Researcher: How does a nanobody grip a surface where acidic loops and arginines lie beside hydrophobic strand residues? That is the problem at this site on rRNA small subunit methyltransferase H from Gammaproteobacteria.

The target sequence is: MMENYKHTTVLLDEAVNGLNIRPDGIYIDGTFGRGGHSRLILSRLGAEGRLLAIDRDPQAIAVAQTIDDPRFSIVHGPFSQLAEYVGERNLTGKIDGILLESRRLFPAA

The starting nanobody is: QLQLVESGGGLVQAGGSMRLSCAASRNITKYFMGWHRQAPGKQRELVAKIAATATKYADSVKGRFTISRDNTKNTVYLQMNSLKVEDTAVYYCAADDWWAGKTYWGQGTQVTVSS

Computed backbone of the complex, before any changes:
């Protein structure tokens, strides 16, 4: 079955609400950007929650470095390498949700 | 390597208060900081843990102990109030680099609560 993808711009709160953040969950922010989604996700995490962000833009990395929170880490690189980033951190099979800011993937029907 | 040195332990009467400090040899911003304790004949247990601001406490110390951190001084504190004889233990500071899977430990400080 072929999946169709629509490019959809989503509001910050709606995108994060769709992840159904658990305080102890592990999440991915697929494109850090200016950190809006990441900061909202962090505000919903407890001490055991974790957030890994990804961005290829070095200006986004510079913004991410201002987040002084051990629950947060950022990878400078393309989203297409997600499996490698996750595997290198022993997170394979442990991710509770992934946010894709610039695109909305249709679920399989 | 990150070095941690605890201070502030000693002898205290039950019902009393004591503050432990943990000085780190370098910046602690990227670490979960925490206090663990080990009573004689028992396993080391988590007492309190702090991320940036989010905290977690063992049930046995909730409402009595408070963890805090001052990243500008590379220091972590444990304020212990309403102390009980059962709180007698060696208290260890820990710094956890979770993303790298590495934990650093201090040498511990003795807390003895007398009745």
């Amino acid at each position: 079955m072929m999946e169709n993808y629509k490019h959809t711009t989503v509001l910050l709160d709606e995108a994060v609400n769709g992840l159904n953040i658990r305080p102890d969950g592990i999440y991915i922010d697929g494109t850090f950007g200016r950190g809006g989604h990441s900061r909202l996700i962090l505000s919903r995490l407890g001490a055991e929650g974790r957030l890994l962000a990804i961005d290829r833009d070095p200006q986004a990395i510079a913004v991410a470095q201002t987040i002084d929170d051990p629950r947060f880490s950022i990878v400078h690189g393309p989203f297409s390498q997600l499996a490698e980033y996750v595997g290198e951190r022993n997170l394979t099979g442990k991710i509770d949700g992934i946010l894709l800011e610039s695109r909305r993937l249709f679920p399989a029907a | 390597q990150l070095q941690l040195v605890e201070s502030g332990g000693g002898l205290v009467q039950a019902g009393g208060s004591m503050r432990l400090s943990c000085a780190a040899s370098r910046n602690i911003t990227k670490y979960f900081m925490g206090w663990h304790r080990q009573a004689p004949g028992k396993q080391r247990e988590l007492v309190a843990k702090i991320a940036a601001t989010a905290t977690k406490y063992a049930d046995s110390v909730k409402g009595r102990f408070t963890i805090s951190r001052d990243n500008t001084k590379n220091t972590v504190y444990l304020q212990m109030n309403s102390l009980k004889v059962e709180d007698t233990a060696v208290y260890y500071c820990a710094a956890d680099d979770w993303w790298a899977g590495k934990t650093y430990w201090g040498q511990g400080t003795q807390v003895t609560v007398s009745s």

Modeller: All structures and effects here are predictions, with no binding measurements behind them. Numbering runs sequentially along each chain, not by an antibody scheme. Each trial alters the parent sequence, meaning the best binder design so far.

Researcher: Does W to Y at position 99, in CDR3, do anything to binding?

Modeller: Yes, it greatly weakens predicted binding. Binder W99 lies against target R50, L51, L52, R71, F72, S73 and R89, and hydrogen-bonds to the P70 backbone. The tyrosine variant cannot be placed reliably, suggesting that a single ring cannot replace the broad indole.

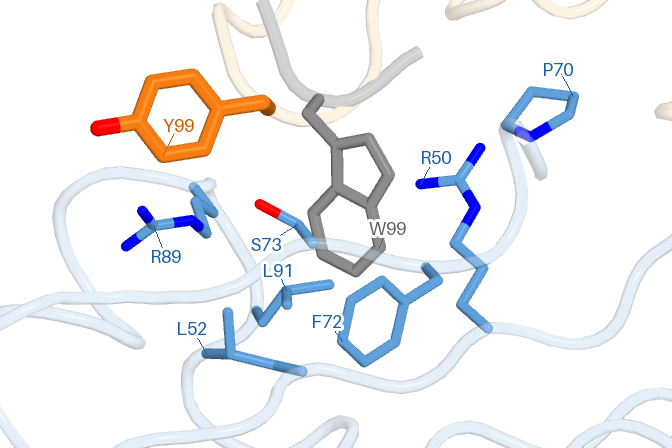
W to Y at position 99 is shown with the old side chain gray, the new one orange, and target residues including R50, P70 and F72 blue. Throughout, dashed lines are the polar contacts of just the one model drawn; the discussion ignores those that don't recur across predictions.

Researcher: What verdict would you give Y to D at position 31, in CDR1?

Modeller: Neutral; predicted binding is flat, so Y31 stays. Either residue only grazes target P70. Binder K30 gains contact with target D68 and a hydrogen bond to the Q65 backbone, without evident benefit.

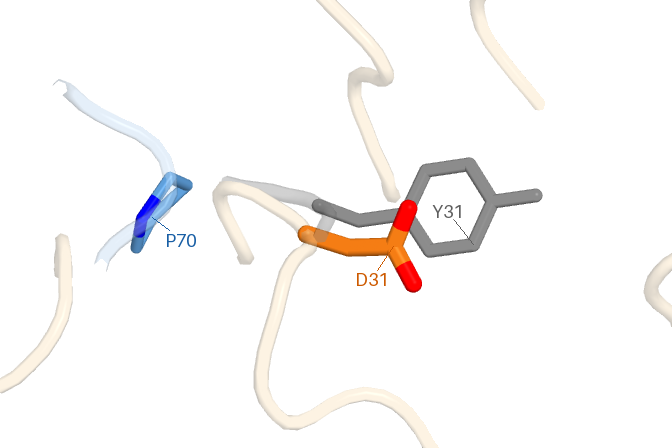
Y to D at position 31 is shown beside target P70.

Researcher: Does A to M at position 51, in CDR2, compromise binding relative to the parent sequence?

Modeller: Yes, severely, in the prediction. The alanine's methyl rests against target R71, and with methionine no dependable complex emerges. There is probably too little room for a long side chain.

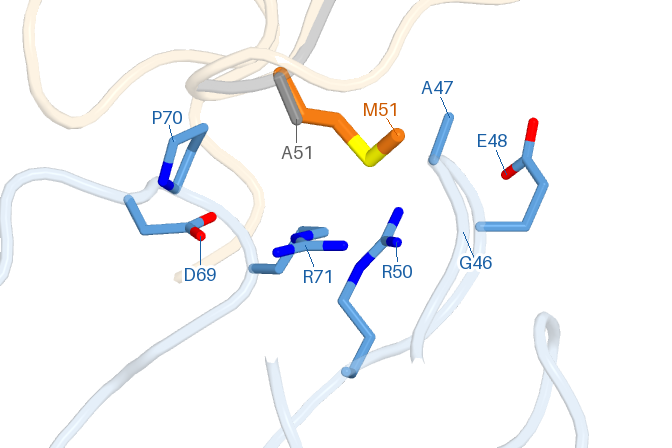
A to M at position 51 is overlaid on the parent pose near target A47, P70 and R71.

Researcher: Does K to R at position 56, in CDR2, affect binding at all?

Modeller: Yes, it weakens predicted binding. Both residues touch target E48 and form a salt bridge with it, so the contacts do not explain the loss.

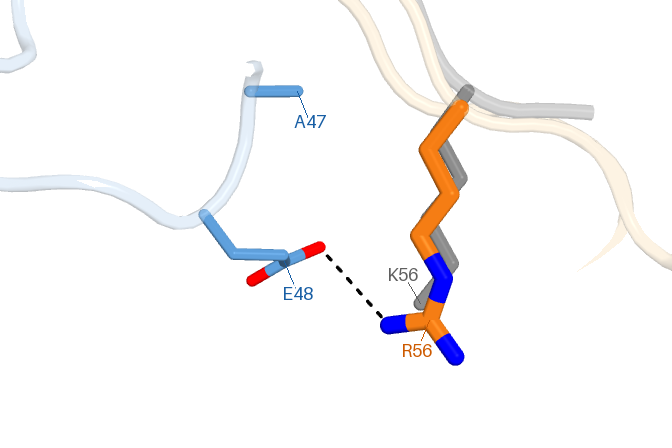
K to R at position 56 is shown with target A47 and E48.

Researcher: What is your verdict on T to L at position 29, in CDR1?

Modeller: Favourable; predicted binding goes up, and L29 enters the parent sequence. Leucine sits against target D68 as threonine does, while binder K30 gains contact with D68 and a hydrogen bond to the target Q65 backbone. Those gains also accompany the neutral change at position 31, so they may not be the whole explanation.

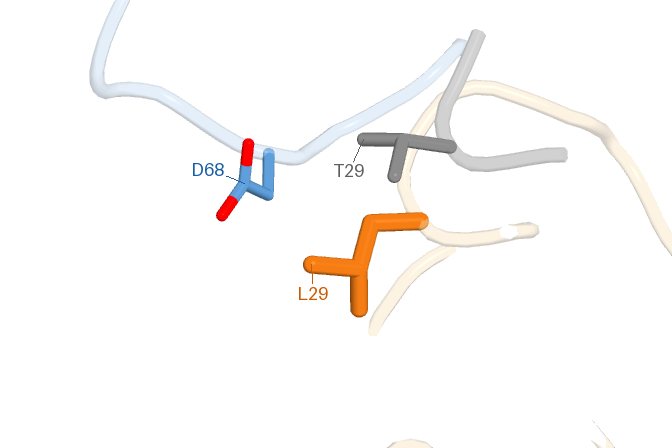
T to L at position 29 is shown beside target D68.

Researcher: Does K to R at position 30, next along the loop, compromise binding?

Modeller: Yes, predicted binding falls. Arginine keeps the hydrogen bond to target Q65, adds one to the I67 backbone and forms a salt bridge with D68. The contacts look richer and leave the decline unexplained.

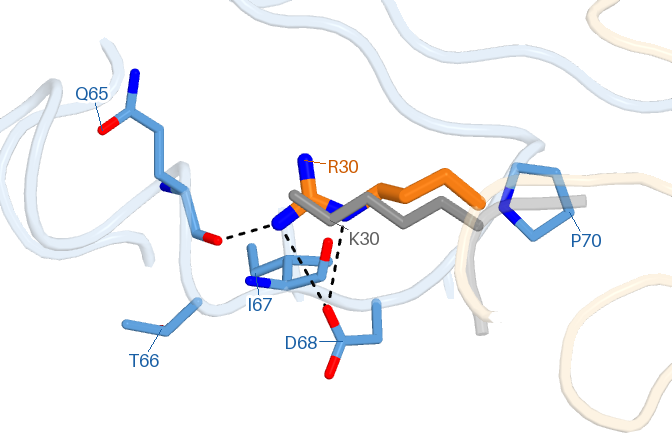
K to R at position 30 is shown with target Q65, I67 and D68.

Researcher: Does L to K at position 29 do anything?

Modeller: Not really; it is predicted to be neutral, and L29 stays. Lysine adds a salt bridge to target D68, but binder K30 loses its contacts with target Q65 and D68. The effects may cancel.

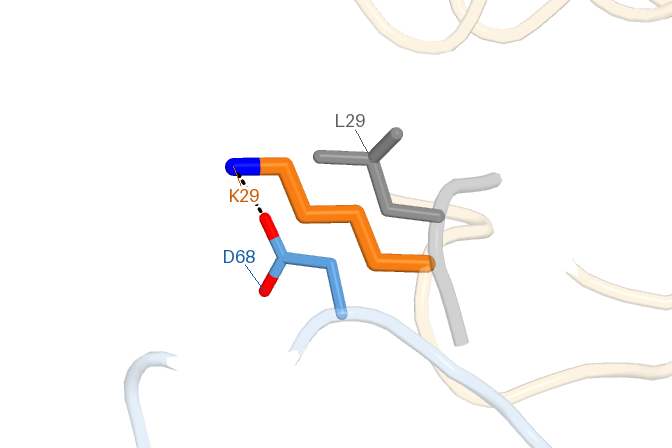
L to K at position 29 is shown beside target D68.

Researcher: How would you judge L to N at position 29?

Modeller: Favourable; modelled binding rises, and N29 is carried forward. Asparagine keeps the contact with target D68 and adds a hydrogen bond. Binder K30 now forms a salt bridge with D68 and also hydrogen-bonds to the target I67 backbone. An uncharged amide may engage the acid without displacing the neighbouring lysine.

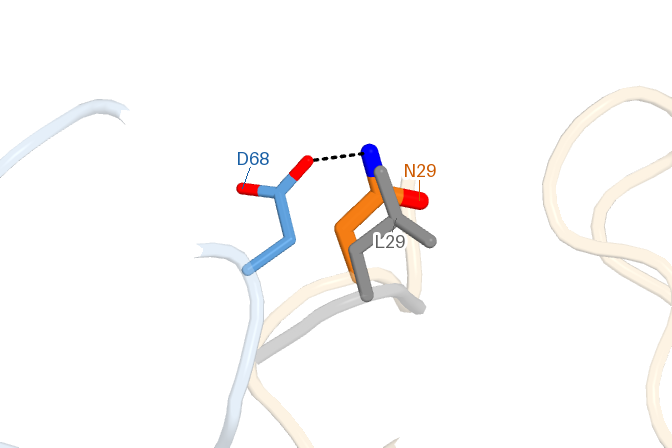
L to N at position 29 is shown beside target D68.

Researcher: Does combining F to V at position 32, A to K at position 51 and A to V at position 54 compromise binding?

Modeller: Yes, the predicted loss is large, with no reliable pose. In the parent sequence, F32 in CDR1 meets target R50, P70 and R71; in CDR2, A51 meets target P70 and R71, and A54 meets target G46 and A47. Lysine beside R71 could bring crowding and repulsion, but this trial isolates no single change.

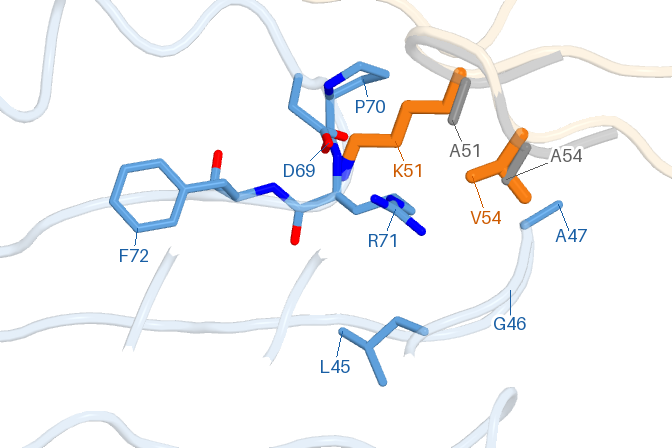
A to K at position 51 and A to V at position 54 are overlaid on the parent pose near target G46, A47 and R71.

Researcher: Do N to Y at position 29, Y to N at position 31 and K to R at position 49 together affect binding?

Modeller: Yes, they sharply weaken predicted binding. In the parent sequence, N29 hydrogen-bonds to target D68, Y31 skims target P70, and K49 in CDR2 pairs with target E48 close to the like-charged R50. The variant's placement is uncertain, and the blame cannot be divided.

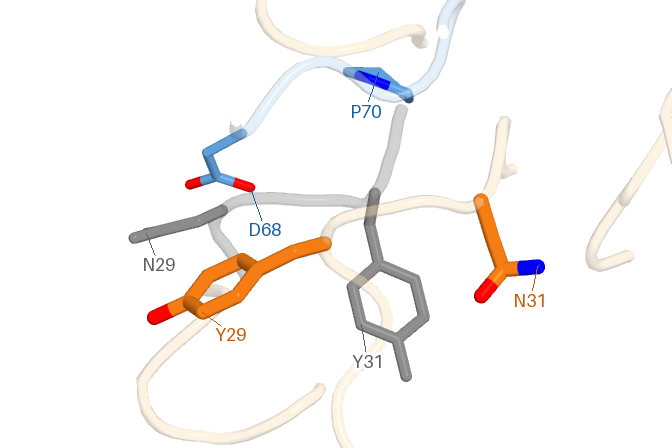
N to Y at position 29 and Y to N at position 31 are shown with target D68 and P70.

Researcher: What verdict would you give N to L at position 29, F to T at position 32 and T to L at position 55 together?

Modeller: Favourable; predicted binding goes up, and all three join the parent sequence. Binder positions 29 and 30 lose their hydrogen bonds and salt bridge. T32 gives up the ring's contacts and merely brushes target P70, while position 55 in CDR2 hardly reaches target A47 either way. However, binder K49 now nestles against target A47 and E48, and binder A51 against A47. Closer seating of CDR2 may outweigh the losses.

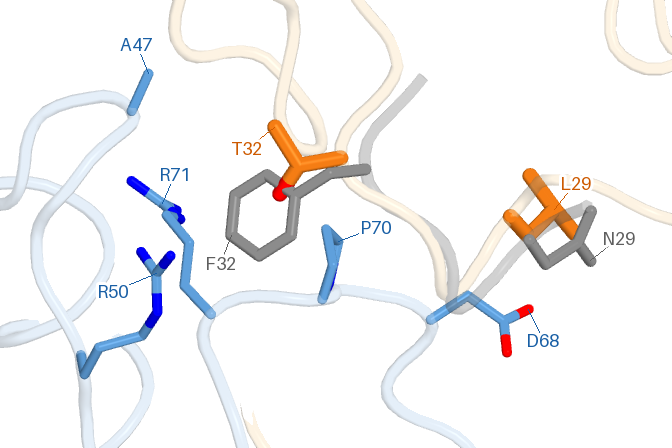
N to L at position 29 and F to T at position 32 are shown with target R50, D68, P70 and R71.

Researcher: Do L to Y at position 29, Y to W at position 31 and A to S at position 54 together compromise binding?

Modeller: Yes, heavily, by prediction. Binder L29 touches target D68, binder Y31 grazes P70, and binder A54 lies against G46 and A47; their replacements yield no trustworthy pose. Added bulk in CDR1 or a hydroxyl at position 54 could be responsible.

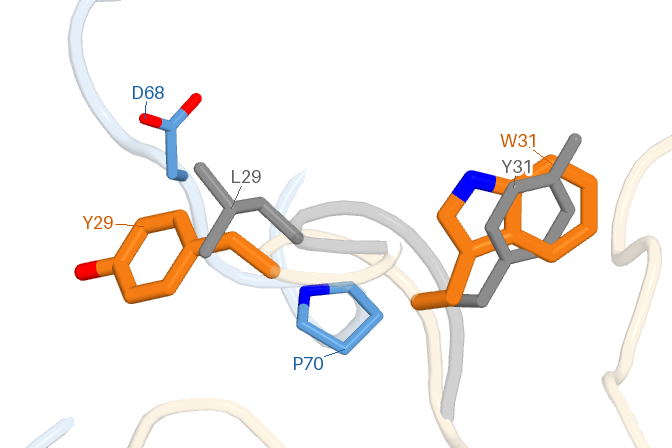
L to Y at position 29 and Y to W at position 31 are overlaid on the parent pose near target D68 and P70.

Researcher: Does T to F at position 32 do anything on its own?

Modeller: Yes, it weakens predicted binding. The ring regains target R50, P70 and R71, but binder K49 and A51 lose their new close contacts, and K49 again sits near the positive target R50. This isolates a benefit of threonine, probably because its smaller size lets CDR2 settle.

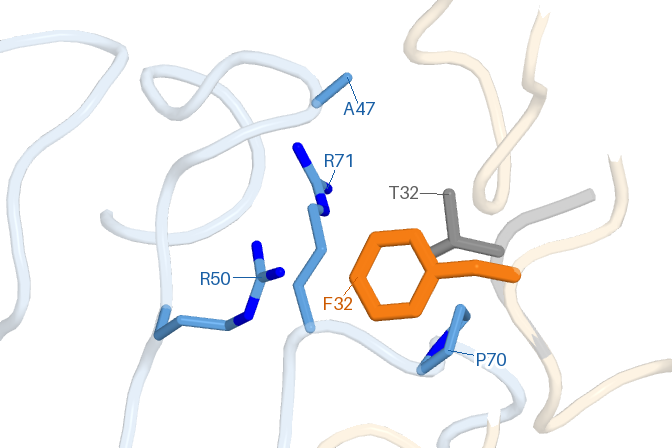
T to F at position 32 is shown with target A47, R50, P70 and R71.

Researcher: What is your verdict on W to Y at position 98, in CDR3?

Modeller: Unfavourable; computed binding drops steeply. Binder W98 covers target I26, R50 and L91, whereas the tyrosine variant finds no convincing pose. The larger ring system seems necessary to span that patch.

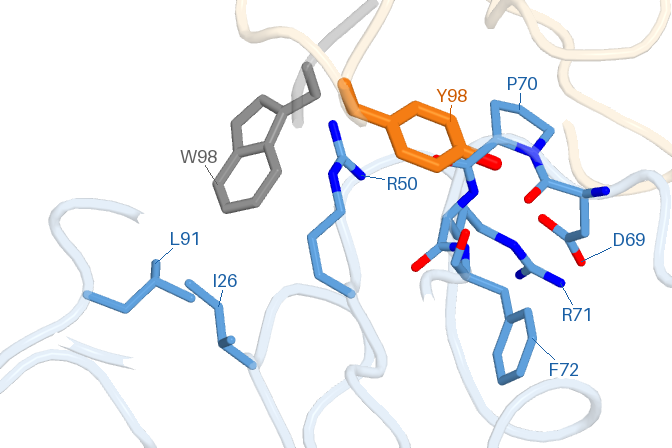
W to Y at position 98 is overlaid on the parent pose near target I26, R50 and L91.

Researcher: Does A to Y at position 52, in CDR2, compromise binding?

Modeller: No, it is predicted to roughly match the parent sequence, which keeps A52. Both residues contact target D69, though binder K49 loses some contact with target E48. There appears to be room for a ring, but no reward.

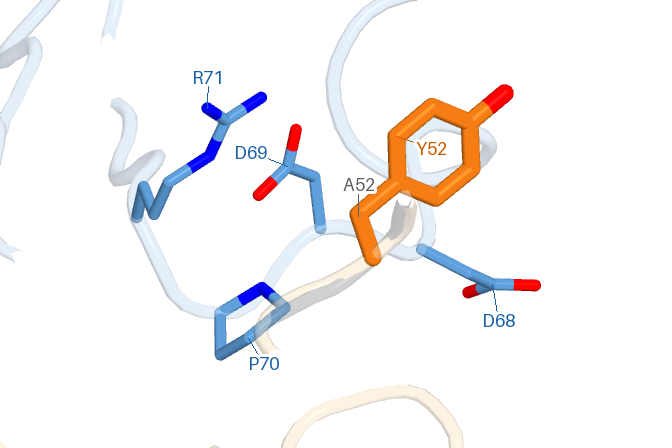
A to Y at position 52 is shown with target D69 and its neighbours.

Researcher: Does W to F at position 99 affect binding?

Modeller: Yes, it greatly weakens modelled binding. Of tryptophan's wide footprint, phenylalanine keeps only target F72 and S73, and it has no side-chain donor for the P70 backbone. Since tyrosine also fares badly, both the indole's size and the placement of its NH probably matter.

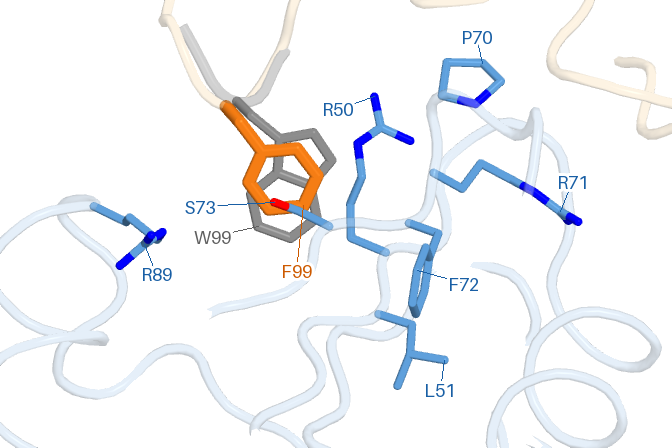
W to F at position 99 is shown with target R50, P70, F72 and S73.

Researcher: How would you judge A to L at position 51?

Modeller: Unfavourable; predicted binding falls a long way. Alanine fits against target A47 and R71, and leucine leaves the pose unresolved. As with methionine, crowding is the likely cause.

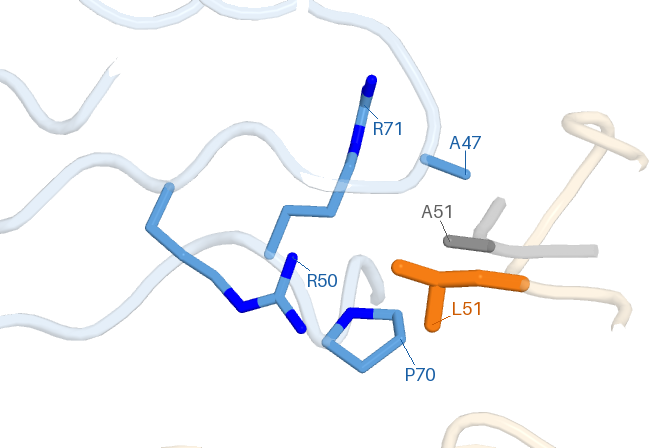
A to L at position 51 is shown with target A47 and R71.

Researcher: Which design comes out best overall?

Modeller: The one carrying T to L at position 29, F to T at position 32 and T to L at position 55. It is predicted to bind far better than the start, with a confidently modelled interface.

Its sequence is: QLQLVESGGGLVQAGGSMRLSCAASRNILKYTMGWHRQAPGKQRELVAKIAATALKYADSVKGRFTISRDNTKNTVYLQMNSLKVEDTAVYYCAADDWWAGKTYWGQGTQVTVSS

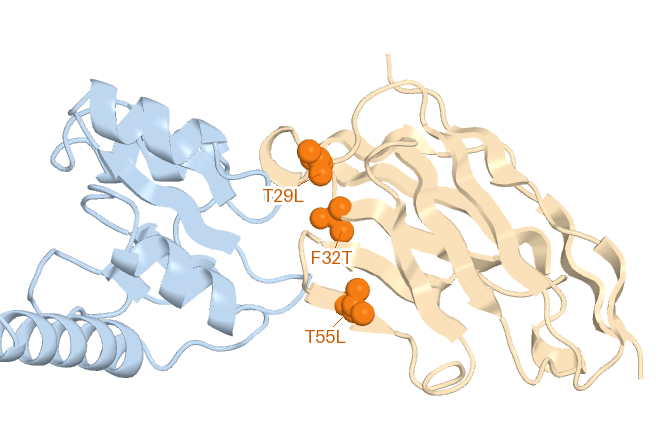
The final complex is shown with the target pale blue, the binder pale orange and side chains that differ from the start as orange spheres.

Researcher: What does this target want from a binder?

Modeller: The predictions favour tryptophans at binder positions 98 and 99, covering the target's strand residues, with W99 hydrogen-bonded to the target P70 backbone. In CDR2 they favour a small alanine at position 51, with K49 and K56 paired to target E48 and A54 against target G46 and A47, though positions 49 and 54 are never varied alone.

In CDR1, threonine is preferred to phenylalanine at position 32. At position 29, beside target D68, asparagine beats leucine as a single change, although the best design carries leucine. Binder positions 31 and 52 tolerate the single changes tried.

The predictions argue against smaller aromatics at positions 98 and 99, bulk at position 51, and arginine for lysine at positions 30 and 56. Extra contacts alone are a poor guide here, since a smaller residue may let a neighbouring loop fit better.